Engineer: The target is molybdenum cofactor guanylyltransferase from Oceanospirillaceae: MKLDALILAGGEGRRMGGSDKGLLSLAGRPMIDHLGTRLRDCTEHVWISCREDQAADYTAVADGLLLDEGDSLGPLSGISRALQELSCSHLLITPCDTPLVSLASFRQMIAHSQAAPDQIVVVHDGDYLQTLHLIVPVAKAASLNLFRTTGRRAVRGWLEQEGYVECRCDDPVEFMNINTLDALAAAQALLEGADS

The starting nanobody, numbered sequentially like the target, is: QVQLVESGGGLVQAGGSLRLSCAASGIRSGLLVAAWYRQDPGKQRALVARISFDGDTDYDDSVKGRFTISRDNAKNTVHLQMNSLKPEDTAVYYCNAEPLTSGRNYWGQGTQVTVSS

A model of the two together, with the target as the first chain:
Amino acid sequence: MKLDALILAGGEGRRMGGSDKGLLSLAGRPMIDHLGTRLRDCTEHVWISCREDQAADYTAVADGLLLDEGDSLGPLSGISRALQELSCSHLLITPCDTPLVSLASFRQMIAHSQAAPDQIVVVHDGDYLQTLHLIVPVAKAASLNLFRTTGRRAVRGWLEQEGYVECRCDDPVEFMNINTLDALAAAQALLEGADS
Amino acid sequence: QVQLVESGGGLVQAGGSLRLSCAASGIRSGLLVAAWYRQDPGKQRALVARISFDGDTDYDDSVKGRFTISRDNAKNTVHLQMNSLKPEDTAVYYCNAEPLTSGRNYWGQGTQVTVSS
Repeated sequence: MKLDALILAGGEGRRMGGSDKGLLSLAGRPMIDHLGTRLRDCTEHVWISCREDQAADYTAVADGLLLDEGDSLGPLSGISRALQELSCSHLLITPCDTPLVSLASFRQMIAHSQAAPDQIVVVHDGDYLQTLHLIVPVAKAASLNLFRTTGRRAVRGWLEQEGYVECRCDDPVEFMNINTLDALAAAQALLEGADS
Repeated sequence: QVQLVESGGGLVQAGGSLRLSCAASGIRSGLLVAAWYRQDPGKQRALVARISFDGDTDYDDSVKGRFTISRDNAKNTVHLQMNSLKPEDTAVYYCNAEPLTSGRNYWGQGTQVTVSS
């Protein structure tokens, strides 16, 4: 298994207060850098899917960028491009706004993918199915492309069609989305608590 | 299925106290933000008190010093201690909460508080 990572940083909803969420400071580092650091420890290459106007900001934190050329029709666009263009066998996908996902959880996902290399792996956090936290075999590229030609954009719809294995990461706090200042403050407090 | 269930409402004399409770079920992550809202007839729900994950609180000016919001993260419950109640505190009170991992706000069905003069 040759595994690359894709961090989803582009598209609608990746901004907070006029700033890119991935660049917001969390515990003295950009939010996306927390993920990038952990993913470098368990994947071959770390890629960021982003808009062209974000490229200069993200070049230093990734091995490469996949640019959305103005077609922000949801996360499947960036995922499809990565599955078609990258030379890996499997792709680990995570959004930039979940900076608390642990290396241990990434390694659990990888173990599930290694045990079932032809299956999509999706995280269940104990409360919810986390449809943007997945490992996808590159062989699924054709299926995803066909799904998208129907005009459907929901990741869950594609996952229901293809089937998947659940990776139970029974610490749902790791998968909190940072969408508000309250969430950012909570994430800061949780990181400080974990260091103690 | 996430559910919020309020309790502790009722009829009380002016100057009295009530303790409202809100139990969240269907969640293992805990709550990011929880709040109590009130609704007067014909009006939209208005914030009374809110509490963040780290315990920071905000209150409507009309209840400061009389009401205290608190949370028990282990039980996923939120409380509103209502002291020195006045007839103008009469309303339906709603619990509102956002789980850490959902990004969605949930509402309870409401509990009536009636303060007689």

Analyst: All structures and binding effects here are computed predictions, not laboratory measurements.

Engineer: Give a verdict on Arg50Tyr/Tyr106Lys: tighter, looser, or the same binding?

Analyst: Much looser, by prediction, so the starting design remains the current lead. Arg50 in the binder's CDR2 forms a salt bridge with target Asp182, which neutral tyrosine cannot replace. Tyr106 in CDR3 only grazes target Tyr128. The variant has no reliable placement, but the missing charge pair is a likely cause.

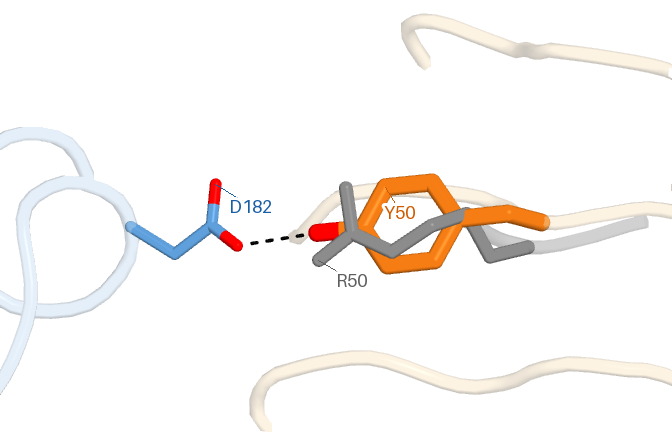
Arg50Tyr beside target Asp182, with the old side chain gray, the new one orange and target residues blue. Here and below, any dashes link polar atoms that lie close in one sampled model; the text counts only contacts that most of the models share.

Engineer: Hypothetically, would Phe53Leu/Ser102Asp make this binder worse or better?

Analyst: Worse, the model says, and both are dropped. Phe53 in CDR2 rests on target Ala186 and Leu190, and Ser102 in CDR3 on target Tyr128. The new arrangement is uncertain. Leucine may cover less of that greasy patch, while aspartate brings negative charge toward an acidic surface.

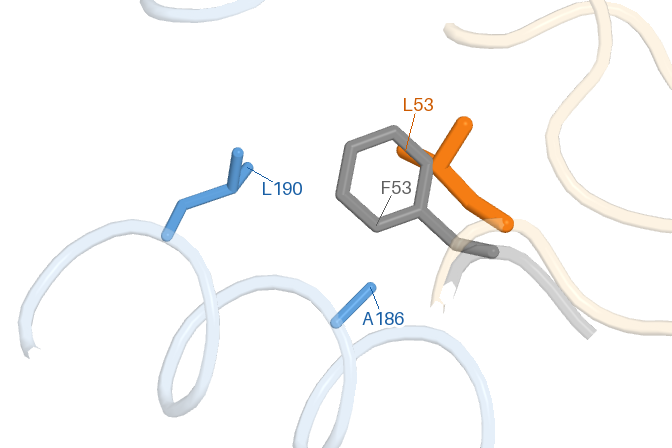
Phe53Leu with target Ala186 and Leu190.

Engineer: Would swapping the current lead for Ser29Arg/Pro99Tyr improve our hit?

Analyst: No, it is a large predicted setback. Ser29 in CDR1 hydrogen-bonds to target Asp127 and sits against target Pro172, while Pro99 in CDR3 brushes target Tyr128. Both replacements are bulkier and could crowd the interface, though no dependable pose shows it.

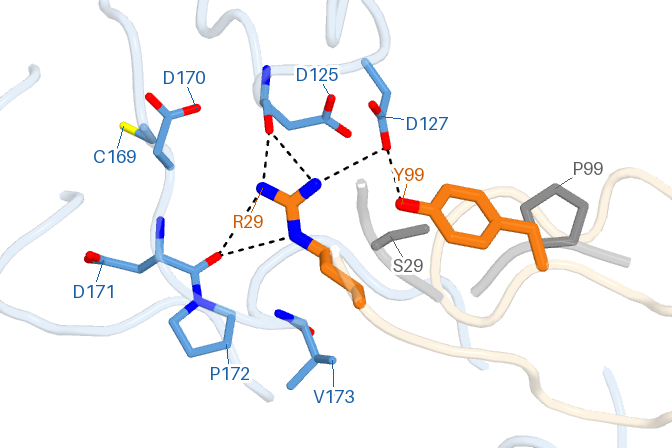
Ser29Arg/Pro99Tyr near target Asp127, Asp170 and Pro172.

Engineer: With Arg28Phe/Thr101Val, is binding tightened or loosened?

Analyst: Loosened, by the look of the prediction, so neither stays. Arg28 in CDR1 hydrogen-bonds to the backbone of target Gly126 and pairs with target Asp170, and a phenylalanine side chain can do neither. Thr101 in CDR3 leans on target Pro172. Where the replacements settle is unclear.

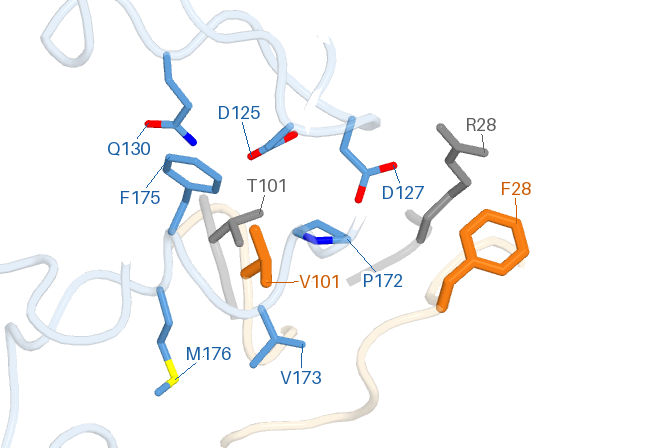
Arg28Phe/Thr101Val near target Asp127, Pro172 and Val173.

Engineer: Does Gly26Glu/Leu100Ser do anything to binding at all?

Analyst: Yes, it sharply weakens predicted binding and is discarded. Leu100 in CDR3 covers target Val173 and Met176, a hydrophobic spot that probably suits small, polar serine poorly. Glutamate replacing Gly26 in CDR1 might also repel nearby target Asp127. No convincing complex emerges to check either idea.

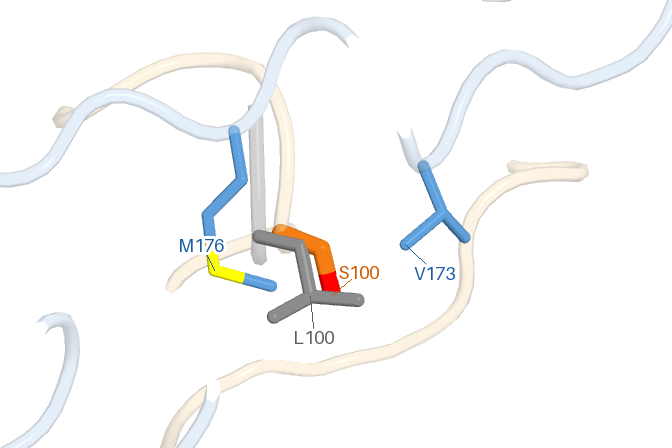
Leu100Ser with target Val173 and Met176.

Engineer: What's the binding verdict on Phe53Tyr/Ser102Gly?

Analyst: Favorable: stronger predicted binding, making this the current lead. Binder Tyr53 keeps the ring against target Ala186 and Leu190 and also reaches Ala189. Binder Gly102 retains only a glancing touch on target Tyr128, and binder Arg28 stops packing against target Gly126. Wider coverage of the target helix may explain the gain, though the glycine could contribute.

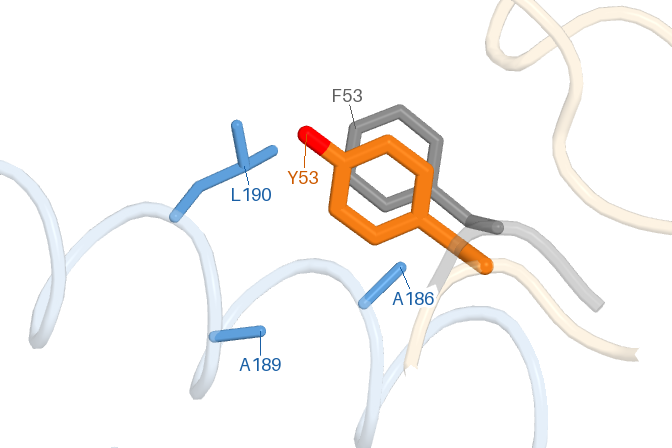
Phe53Tyr with target Ala186, Ala189 and Leu190.

Engineer: Is Asp54Pro/Leu100Met tighter, looser, or the same?

Analyst: Tighter in the model, and both carry forward. Asp54 in CDR2 hardly meets target Ala185 and Ala189, whereas proline nestles against both and Ala186. In the preceding lead, binder Leu100 contacts just target Met176; flexible methionine adds Val173 and Ala186. Both put nonpolar surface against nonpolar surface, so either could be responsible.

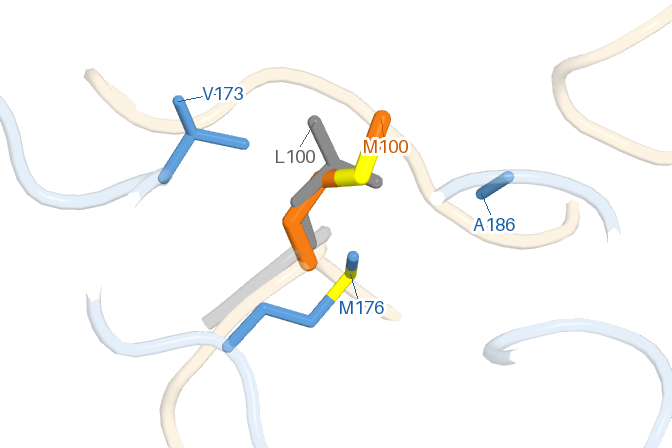
Leu100Met with target Val173, Met176 and Ala186.

Engineer: Would Leu32Ile/Pro54Phe make the binder worse or better?

Analyst: Far worse, as computed, so the current lead holds. Leu32 in CDR1 lies against target Asp182 and Ala183. Isoleucine branches closer to the backbone, and phenylalanine may be too large for binder Pro54's place against the alanines. The model cannot position this variant with confidence.

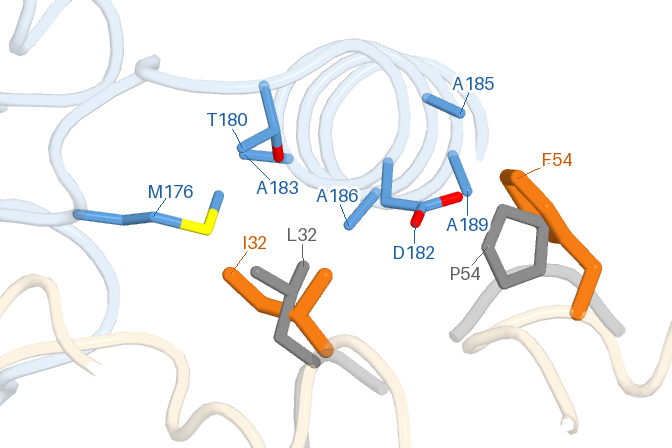
Leu32Ile/Pro54Phe near target Asp182, Ala183, Ala185 and Ala189.

Engineer: Would switching to Val33Gly/Tyr53Leu be an improvement?

Analyst: No, a major setback is predicted, and we keep neither. Glycine removes the side chain that Val33 in CDR1 sets against target Asp182. Leucine again takes away the ring at binder position 53, which spans target Ala186, Ala189 and Leu190. Lost packing is plausible, but the geometry is unresolved.

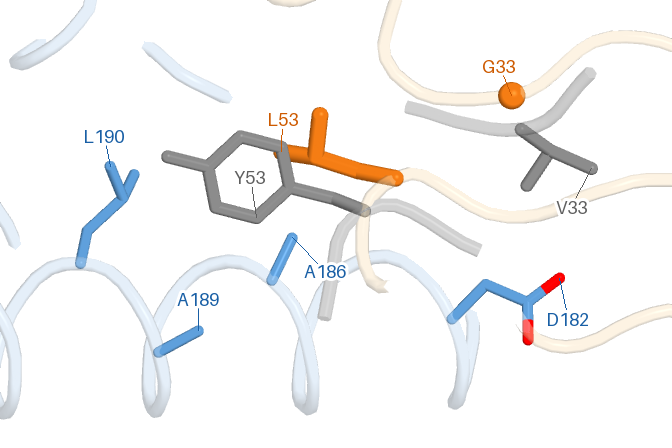
Val33Gly/Tyr53Leu with target Asp182, Ala186, Ala189 and Leu190.

Engineer: Does Leu32Ile/Met100Leu tighten or loosen binding?

Analyst: It loosens modelled binding, so the current lead stands. Binder Ile32 keeps target Asp182 and Ala183 and adds Met176, but Leu100 gives up target Val173 and Ala186, retaining Met176. Binder Thr101 shifts from target Met176 to Pro172. Methionine's reach may matter, although isoleucine appears in two losing designs and could share the blame.

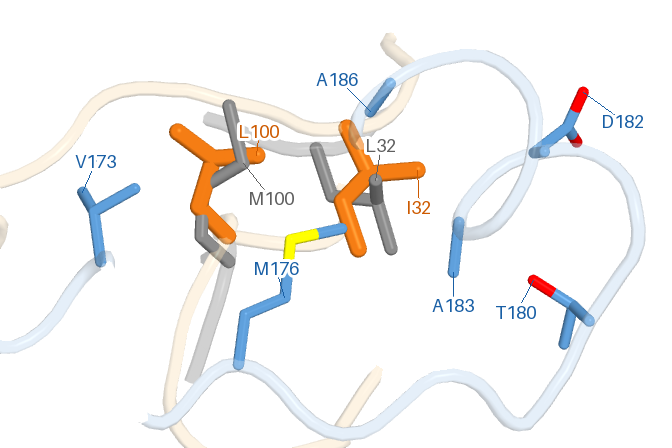
Leu32Ile/Met100Leu with target Val173, Met176, Ala183 and Ala186.

Engineer: Does Tyr53Pro/Gly102Ser have any effect?

Analyst: Yes, it greatly weakens computed binding and is set aside. Binder Pro53 contacts target Asp182, Ala185 and Ala186, abandoning Ala189 and Leu190. Binder Pro54 loses target Ala185 and Met100 loses Ala186, while Thr101 picks up Pro172. Binder Ser102 skims target Tyr128 just as glycine does, which points toward the missing aromatic ring.

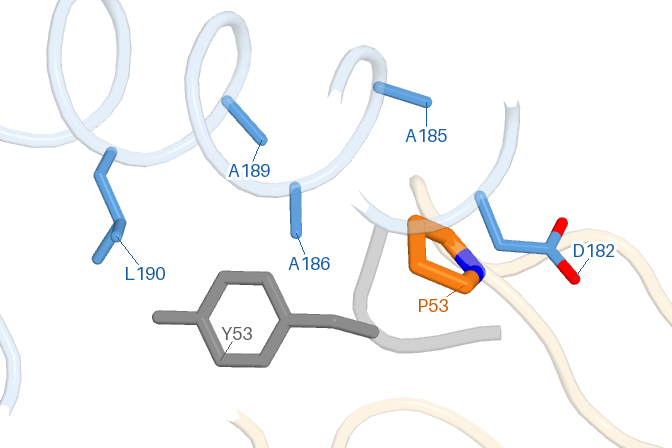
Tyr53Pro with target Asp182, Ala186, Ala189 and Leu190.

Engineer: What's the verdict on Ile27Phe/Pro99Val?

Analyst: Favorable: binding is predicted to strengthen, and this becomes the current lead. The contacts don't explain why. Ile27 in CDR1 has no persistent partner, and phenylalanine merely grazes target Asp127. Neither proline nor valine at binder position 99 holds a contact, and binder Met100 and Thr101 lose target Ala186 and Met176, respectively. Altered loop shape is one possibility.

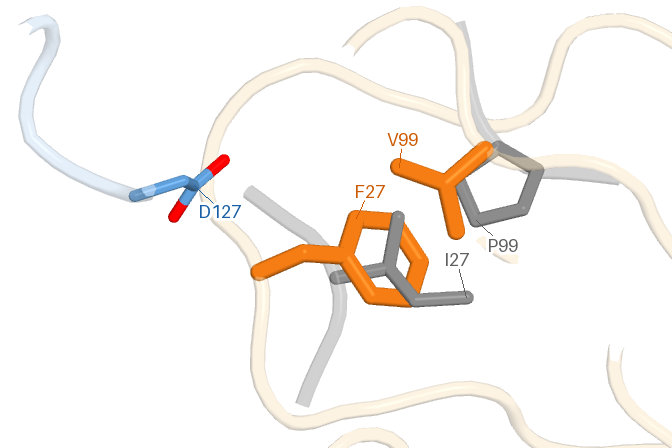
Ile27Phe/Pro99Val with target Asp127.

Engineer: And Arg28His/Tyr53Val: tighter, looser, or the same?

Analyst: Far looser, by prediction, so both are rejected. Binder Arg28 now lies along target Gly126, Asp127 and Pro172 and hydrogen-bonds to the backbone of Asp170. Shorter, mostly neutral histidine probably cannot match that, nor valine the spread of binder Tyr53 along the helix. No trustworthy pose results.

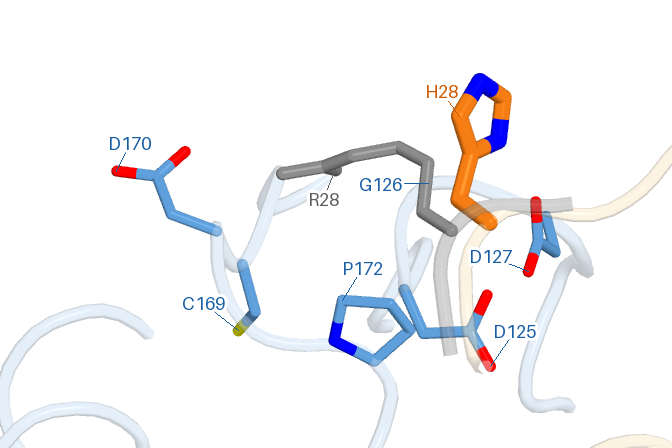
Arg28His near target Gly126, Asp127, Asp170 and Pro172.

Engineer: Would Ser29Thr/Pro54Gly leave the binder worse or better?

Analyst: Much worse in the model, and neither is kept. Binder Thr29 preserves the backbone hydrogen bond to target Asp127 and the contact with Pro172, even adding Val173. Binder Gly54, however, loses proline's hold on target Ala185 and Ala189, and neighboring Tyr53 slips off Ala189. That suggests proline supplies both packing and loop stiffness, though threonine isn't cleared.

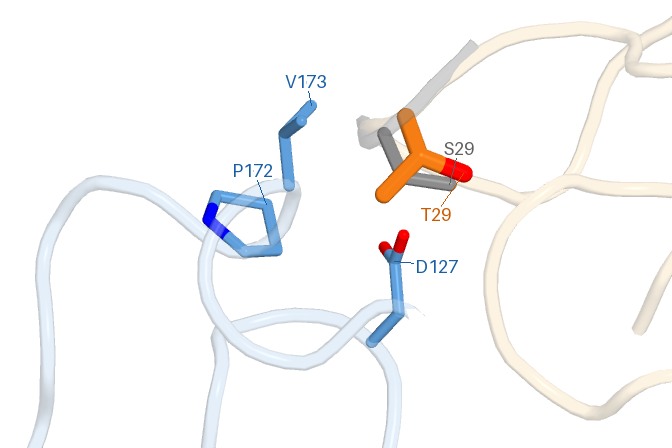
Ser29Thr with target Asp127, Pro172 and Val173.

Engineer: Would trading the current lead for Phe27Ile/Leu32Gly improve our hit?

Analyst: No, the predicted setback is large. Binder position 27 reverts to isoleucine, giving up the ring beside target Asp127, and glycine strips away binder Leu32's contact with target Ala183. CDR1 may lose support, but the binding mode is too uncertain to say.

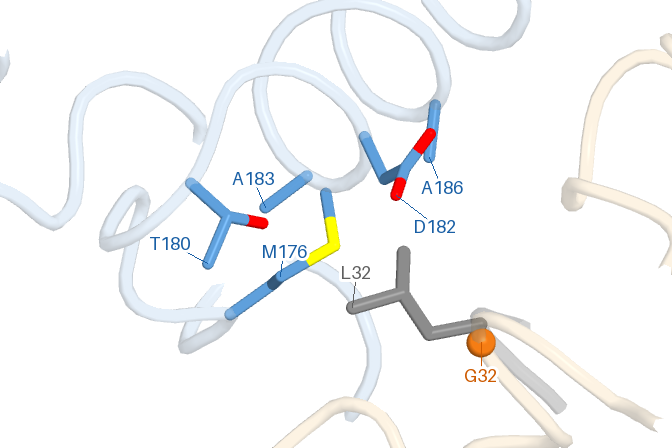
Leu32Gly near target Met176, Asp182 and Ala183.

Engineer: Which design is best overall?

Analyst: The one carrying Ile27Phe/Phe53Tyr/Asp54Pro/Pro99Val/Leu100Met/Ser102Gly. It is predicted to bind far better than the start, with moderate confidence in its interface: QVQLVESGGGLVQAGGSLRLSCAASGFRSGLLVAAWYRQDPGKQRALVARISYPGDTDYDDSVKGRFTISRDNAKNTVHLQMNSLKPEDTAVYYCNAEVMTGGRNYWGQGTQVTVSS

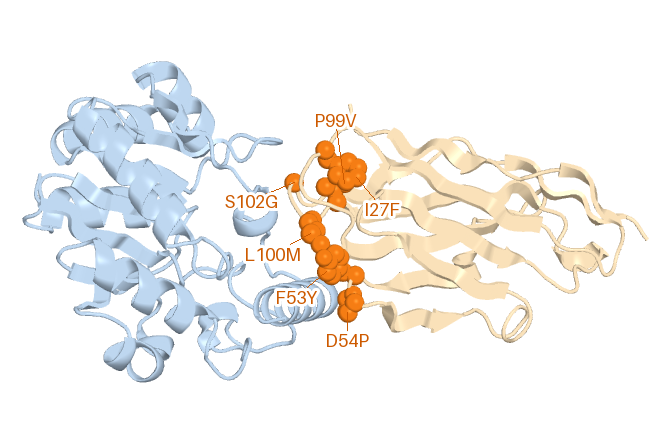
The final complex, with the target pale blue, the binder pale orange and side chains that differ from the start as orange spheres.

Engineer: What does this target want from a binder?

Analyst: The predictions favor nonpolar packing flanked by polar anchors, with the caveat that every mutation comes paired with another. On the target helix bearing Ala185, Ala186, Ala189 and Leu190, they favor an aromatic residue at binder position 53, preferably tyrosine, beside a compact proline at 54. Over target Val173 and Met176, they favor a long hydrophobic side chain such as binder Met100.

Around target Asp182 and Ala183, the favored design keeps the Arg50 salt bridge, with Val33 and Leu32 packed alongside. At the target loops containing Asp127 and Asp170, it keeps long, positive Arg28 and small Ser29. Binder Thr101 and Tyr106 meet target Tyr128, the latter through a hydrogen bond. Binder Phe27, Val99 and Gly102 accompany gains without a clear contact-based reason.

The predictions argue against replacing either arginine, removing the ring at 53, putting glycine at 32, 33 or 54, adding much bulk at 29 or 54, making 100 small and polar, or introducing acidic side chains near the target's aspartates.